Biochemist: The target is a GPW/gp25 family protein from Paracoccaceae.

Its sequence is: MTGLSRLTARAIDPDRHLAQSIVDILTTPRGSRVMRRDYGSDLPELIDAPLNGETVVDVFAATAEALDAWEPRLRLRRVEIGAAAAGTMSLVLTGEVGGHPGSFEVSL

The starting minibinder, 87 residues long, is: MKEEFKELIERLRREHGRRGLEIEVEEPDDDELVVYFRRSSSRRVYKIVLNDSEPPPHYAMDLEEDPIILHVNPDDFYEVVMSLIRR

The predicted pose of the binder on its target:
């Protein structure tokens, strides 16, 4: 046993760092950063829209495009829309990190 | 139910085939349609499976292989295809 607690294990737990990056990318509106005009995703603009066949495609595309552009450690394999209500949405992301399967839930 | 989807597919071909929508349909059994579609300008092929025997799935997109598999409510089929070809 290493003696390190999970509370202070950021340097040892790269999956927690990756999960924080994924959340930051998906929850940061594109254009909200002056010095990083393309950073983020279009997802914040989409969470207030009704979920239907038209908007679900926009959610899929925004998620895949943002992670492809800003999180190269994740090879995205699946995006599933979980709970969705007015002003809230959760996504379950499945993919590969360093050749190993990983799964991330993001609440927007 | 199958006939309603076949009518929607013919509508898509009639209204958008000249705009580069290509659709292929398979009927692997009596209660199932498999729809493959793409824009002529893109190599990206999408697949939707339509059947009556399962509850509507969660919305999901599988990117693991070609074609990209879309898990959508069958009632949204027309809107999903239209949204993808407009992009």
């Amino acid at each position: 046993m290493t003696g390190l607690s999970r509370l202070t294990a950021r340097a040892i737990d790269p999956d927690r760092h990756l999960a924080q990056s994924i959340v930051d990318i998906l929850t940061t509106p594109r254009g909200s950063r002056v010095m990083r005009r393309d950073y983020g995703s279009d997802l914040p603009e989409l969470i207030d829209a009704p979920l239907n066949g038209e908007t679900v495609v926009d959610v899929f595309a925004a998620t895949a495009e943002a992670l492809d552009a800003w999180e190269p450690r994740l090879r995205l394999r699946r995006v599933e829309i979980g709970a969705a209500a007015a002003g809230t949405m959760s996504l379950v992301l499945t993919g590969e990190v360093g050749g190993h399967p990983g799964s991330f839930e993001v609440s927007l | 139910m199958k006939e309603e989807f076949k009518e929607l597919i013919e509508r898509l071909r009639r209204e958008h085939g000249r705009r580069g929508l290509e659709i292929e349909v398979e009927e692997p059994d009596d209660d199932e349609l498999v729809v493959y579609f793409r824009r002529s300008s893109s190599r990206r092929v999408y697949k939707i499976v339509l059947n009556d025997s399962e509850p509507p799935p969660h919305y999901a997109m599988d990117l693991e292989e070609d074609p990209i598999i879309l898990h959508v409510n069958p009632d949204d089929f027309y809107e999903v295809v239209m949204s993808l070809i407009r992009r």

Where does it sit?

Structural biologist: Against the target's strand R75 to G82, its helix face from V56 to E65, and its loop L51 to E54. The binder's fourth strand pairs with that strand, while its second helix meets the loop and helix. Structures and effects alike are computed rather than measured, by comparing predicted interfaces.

Biochemist: With that design as the reference, what does the binder swap E79D do?

Structural biologist: E79, in the second helix, rests on target G53. Affinity is expected to stay about level, so the reference stands. The shorter acid still reaches that glycine.

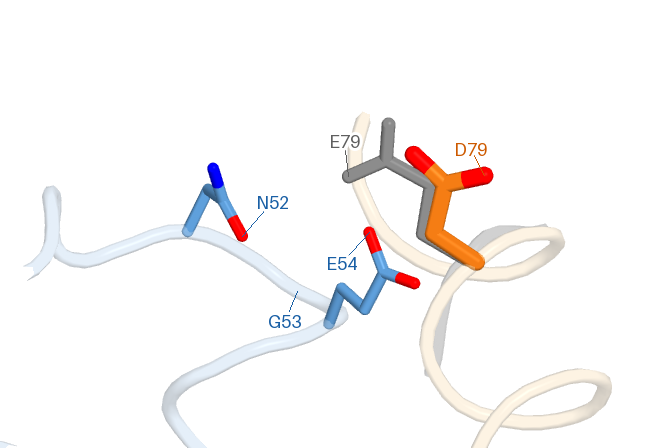
E79D beside target N52, G53 and E54, with the old side chain gray, the new one orange and target residues blue. The close-ups each come from a single predicted structure, whose polar contacts are dashed; some don't hold up in repeat predictions, and the text doesn't count them.

Biochemist: What about I68R+P74G?

Structural biologist: Neither I68, in the fifth strand, nor P74, in the second helix, steadily touches the target. The pair is expected to reduce affinity sharply. The variant cannot be placed reliably; added charge or a looser backbone may disturb its fold.

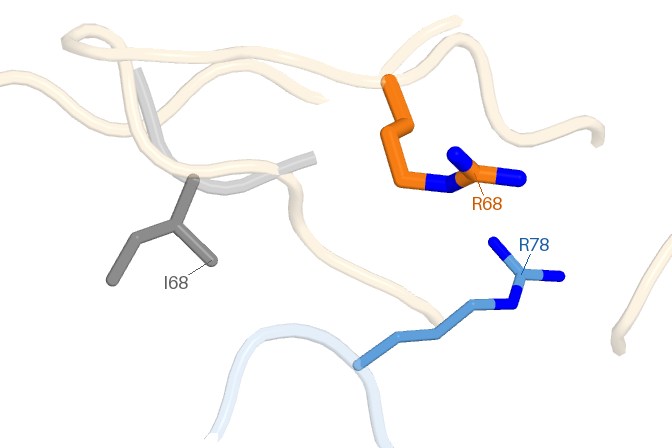
I68R near target R78, with the variant overlaid on the reference pose.

Biochemist: And L50A+V80A?

Structural biologist: L50, in the third strand, has no regular target partner, while V80, in the second helix, lies against target G53. A large reduction in affinity is expected. No dependable pose emerges, perhaps because trimming two hydrophobic side chains hollows the binder.

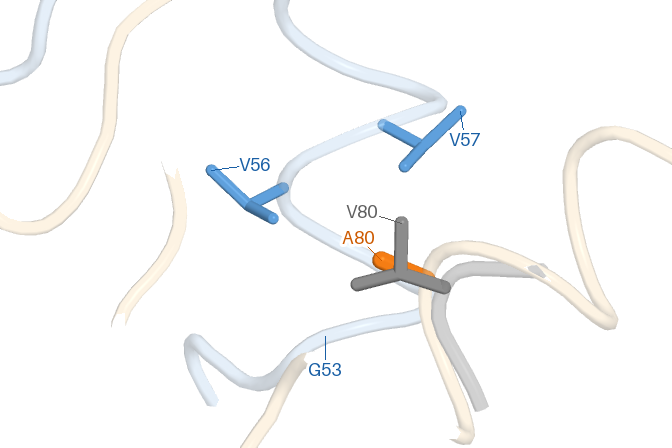
V80A with target G53, V56 and V57.

Biochemist: How does E79D+L84V fare?

Structural biologist: E79 meets target G53, and L84, on the same helix, meets target V57. This variant is expected to enhance affinity and becomes the reference. Both contacts persist, D79 also touches target E54 despite their like charges, and binder H58 and S83 gain hydrogen bonds to the target backbone. Since E79D alone changed little, the smaller valine probably helps the helix settle, possibly together with D79.

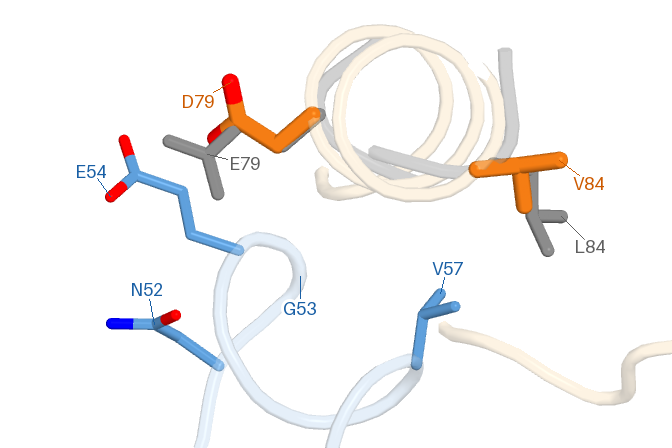
E79D+L84V with target N52, G53, E54 and V57.

Biochemist: What happens with P67L?

Structural biologist: P67, in the fifth strand, makes no lasting target contact. Enhanced affinity is expected, so this swap joins the reference. Leucine makes none either, but binder M61 gains packing against target V79, while binder E64 leaves target R77. Replacing proline restores a backbone NH, which may regularize the sheet.

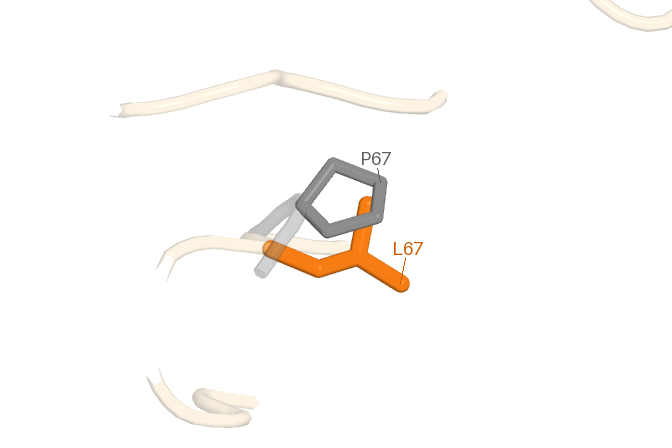
P67L, with no target residue close enough to draw.

Biochemist: And R87H?

Structural biologist: The binder's terminal R87 forms salt bridges with target D58 and E65 and leans on target A61. The swap is expected to reduce affinity greatly. Histidine only grazes target E54; shorter and mostly neutral, it presumably cannot bridge the two acids.

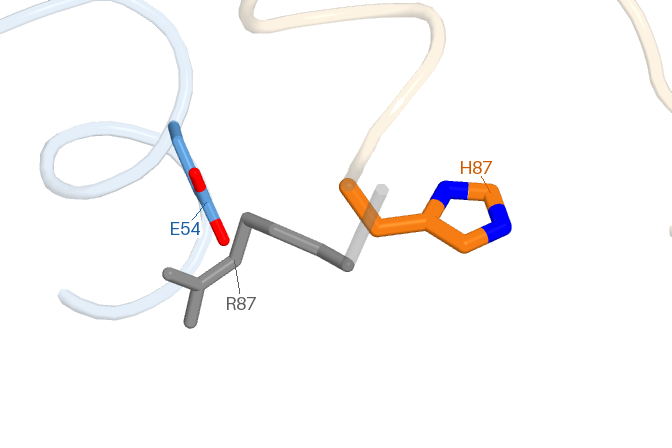
R87H near target E54, with the old binder overlaid on the new pose.

Biochemist: What of E65V+D76T?

Structural biologist: The binder's own E65, in a loop, pairs with target R75, and D76, in the second helix, touches target G53. Much reduced affinity is expected. The placement becomes uncertain; losing the salt bridge could contribute, but neither swap is isolated.

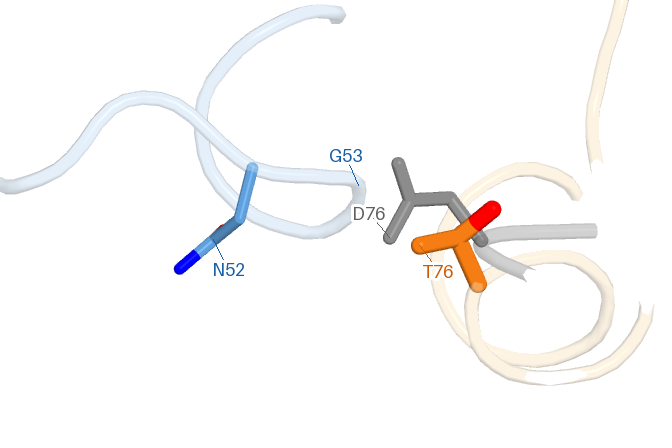
D76T near target N52 and G53, with the variant overlaid on the reference pose.

Biochemist: What does L50A do alone?

Structural biologist: L50 has no steady hold on the target. Shortening it is expected to reduce affinity markedly. Alanine has none either, and binder Y59 gains contact with target F60, which doesn't explain the drop. Damaged internal packing seems plausible.

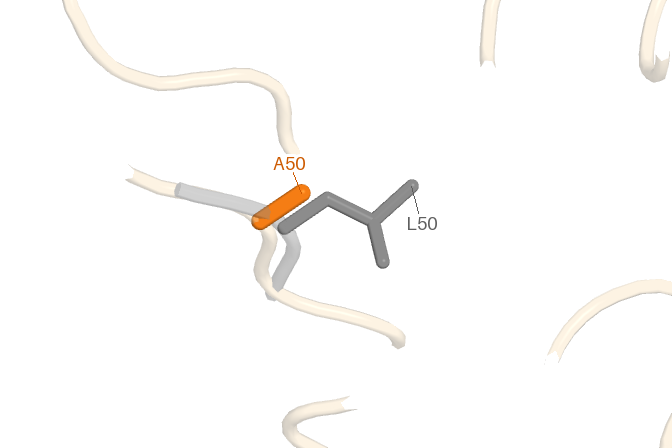
L50A, with the old binder overlaid on the new pose and no target residue near enough to draw.

Biochemist: And D29S+E54P?

Structural biologist: Both are binder loop residues without consistent target contacts. Expected affinity is essentially unchanged, and the reference stays. The replacements also sit outside the interface, in loops that apparently tolerate them.

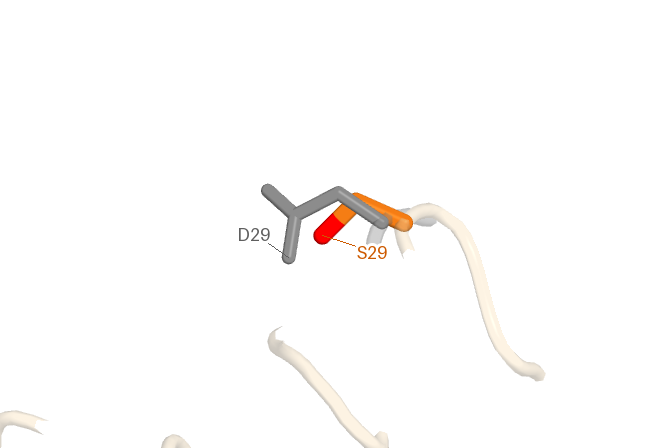
D29S, with no target residue within drawing range.

Biochemist: How about V72A?

Structural biologist: V72, in a loop, just brushes target V56. The swap is expected to reduce affinity. Alanine loses that touch and may leave a gap, although binder Y59 picks up target F60.

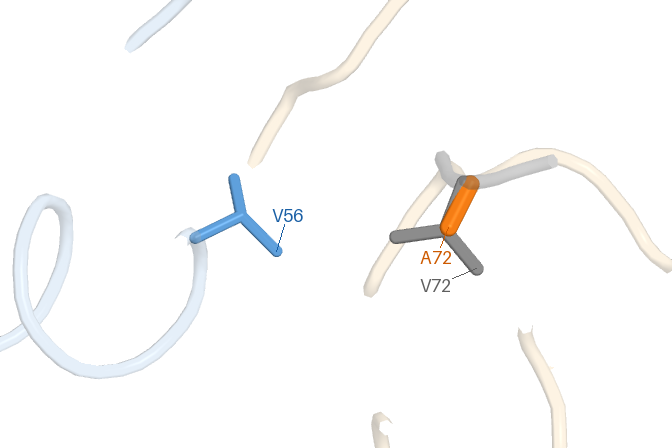
V72A beside target V56.

Biochemist: What comes of E32I?

Structural biologist: E32, in the second strand, lacks a stable target contact. A steep reduction in affinity is expected. Isoleucine also lacks one, but binder L70 comes off target F60. The effect is presumably indirect, and its cause is unclear.

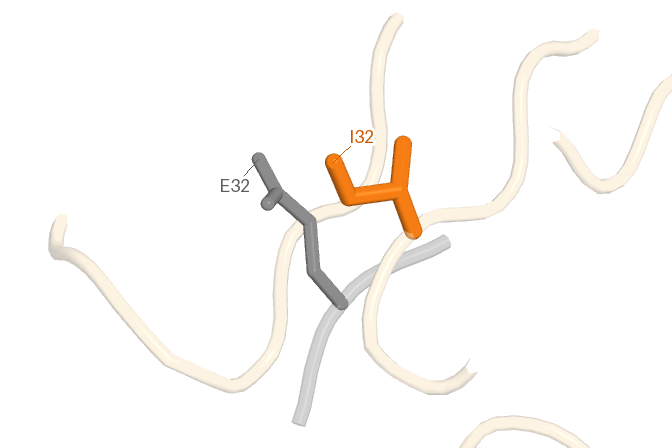
E32I, with no target residue near enough to show.

Biochemist: And H58S?

Structural biologist: H58, in the loop before the pairing strand, lies against target E80. Serine is expected to reduce affinity substantially. That contact disappears, as do binder D62's salt bridge to target R78 and binder M61's packing on target V79. Despite new contacts elsewhere, this suggests histidine helps align the strand.

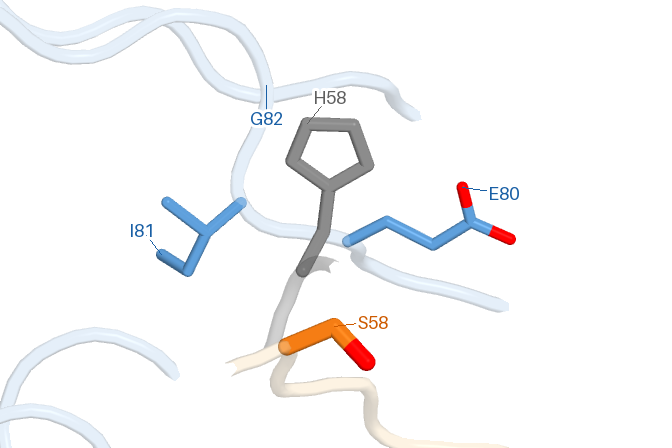
H58S with target E80, I81 and G82.

Biochemist: What about Y59Q, next door?

Structural biologist: Y59 nestles against target L51, V56 and I81, with a backbone hydrogen bond to the last. Reduced affinity is expected. Glutamine keeps all but target L51, and several contacts shift elsewhere. A polar amide probably suits this hydrophobic patch less well.

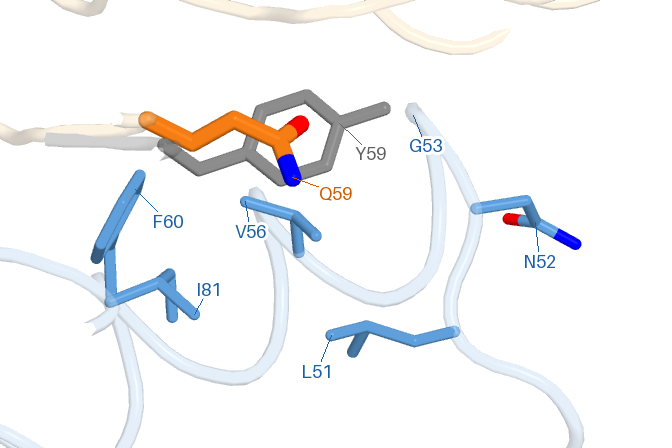
Y59Q among target L51, V56, F60 and I81.

Biochemist: How does L63S+L70F do?

Structural biologist: L63, in the pairing strand, contacts target L76 and R77; L70, in the fifth strand, contacts target F60. Together the swaps are expected to reduce affinity severely. S63 retains only its backbone hydrogen bond to target R77. F70 adds target V57, which binder V84 loses. Lost strand packing or crowding by the ring could be responsible.

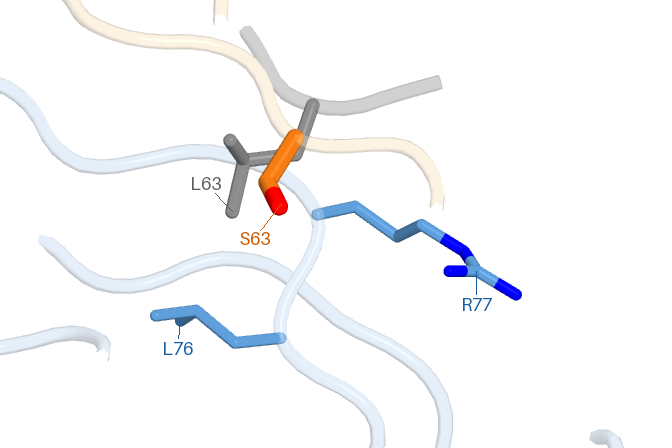
L63S beside target L76 and R77.

Biochemist: And L63F+V84A?

Structural biologist: L63 again starts on target L76 and R77, and V84 on target V57. This pair is expected to reduce affinity. F63 additionally reaches target A64, R78 and V79, but A84 hardly meets target V57, and binder Y59, M61 and L70 each lose a hydrophobic partner. The ring may displace its neighbours, or alanine may be too small.

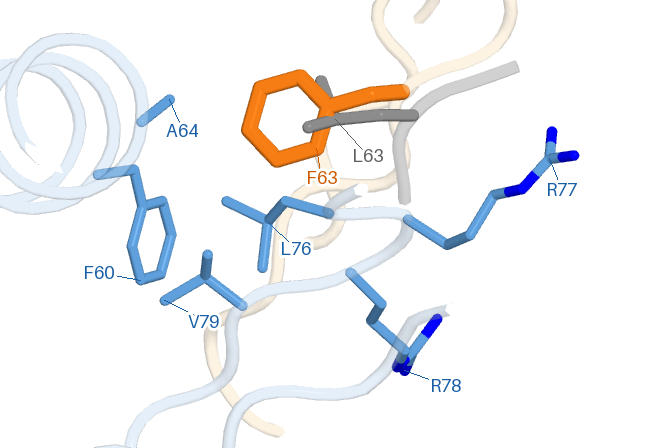
L63F among target F60, A64 and L76 to V79.

Biochemist: What does Y59L+D79H give?

Structural biologist: Y59 covers target L51, V56 and I81, while D79 touches target G53 and E54. No appreciable change in affinity is expected, so the reference holds. Leucine preserves all three contacts, suggesting that hydrophobicity matters more than a ring. H79 keeps target E54 without the like-charge pairing, though the swaps could offset each other.

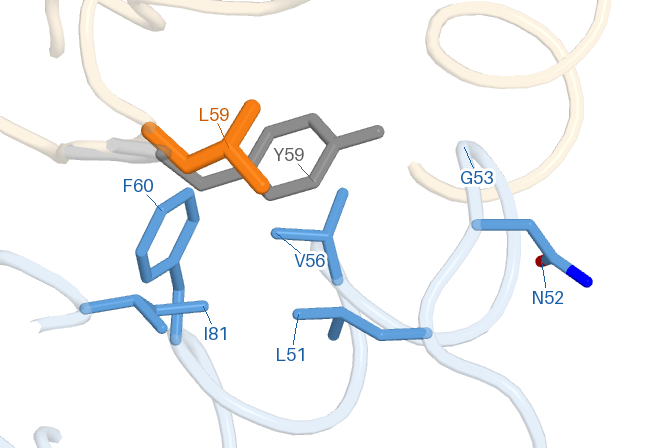
Y59L among target L51, V56, F60 and I81.

Biochemist: And Y59H+D62N?

Structural biologist: Y59 occupies that same patch, and D62, in the pairing strand, forms a salt bridge with target R78. The expected result is reduced affinity. H59 lets go of target L51, and N62 trades the salt bridge for a hydrogen bond. Either loss could matter.

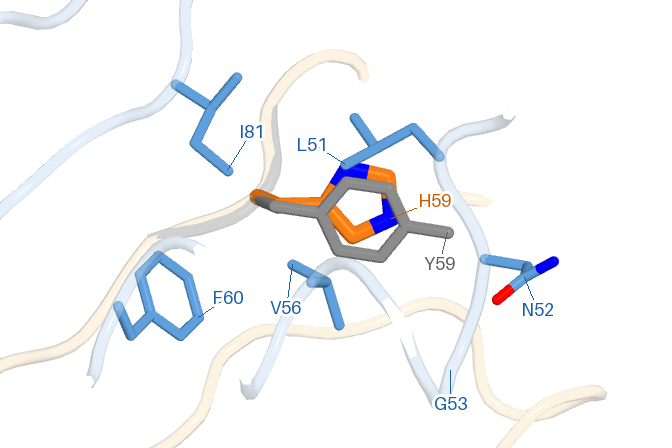
Y59H among target L51, V56, F60 and I81.

Biochemist: What about D79K?

Structural biologist: D79 sits against target G53 and the similarly charged E54. Reversing its charge is expected to reduce affinity. Lysine touches target E54 without forming a salt bridge, while binder Y59, D62 and L70 lose packing on target L51, R78 and F60, respectively. The binder seems to shift at the expense of better contacts.

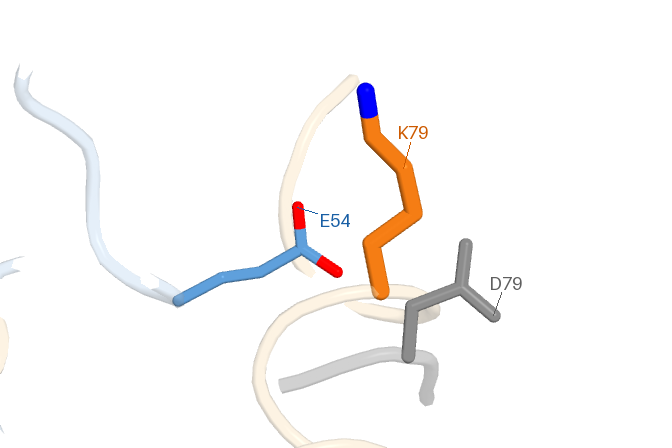
D79K near target E54, with the old binder overlaid on the new pose.

Biochemist: Which design comes out best overall?

Structural biologist: The one carrying P67L+E79D+L84V. The combination is expected to enhance affinity over the start, and its interface is confidently predicted.

Its sequence is: MKEEFKELIERLRREHGRRGLEIEVEEPDDDELVVYFRRSSSRRVYKIVLNDSEPPPHYAMDLEEDLIILHVNPDDFYDVVMSVIRR

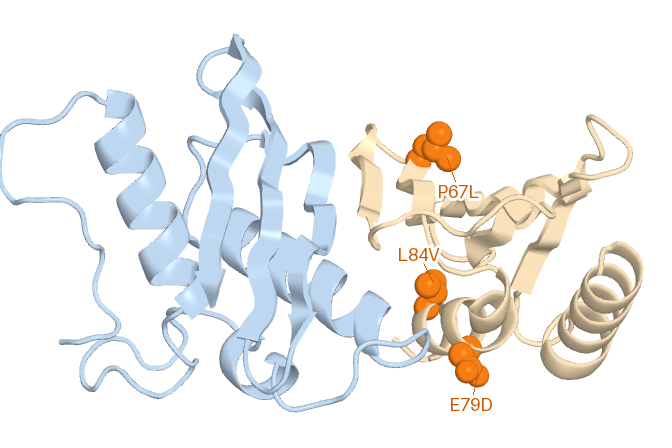
The final complex, with the target pale blue, the binder pale orange and the side chains of P67L+E79D+L84V as orange spheres.

Biochemist: So what does this target want from a binder?

Structural biologist: The predictions favor backbone pairing from binder positions 59, 61 and 63 to target I81, V79 and R77, surrounded by hydrophobic side chains. On the binder, that means tyrosine or perhaps leucine at 59, leucine at 63, M61 and L70 against target F60, and valine at 84 against target V57. Around these, they favor binder H58 on target E80, binder acids at 62 and 65 facing target R78 and R75, and binder R87 spanning target D58 and E65.

They also favor leucine at binder position 67 and keeping binder E32, L50 and V72, though these have little or no direct contact. They argue against polar side chains at 59, serine at 58, histidine at 87, and lysine at 79, however inviting the target's nearby acid looks.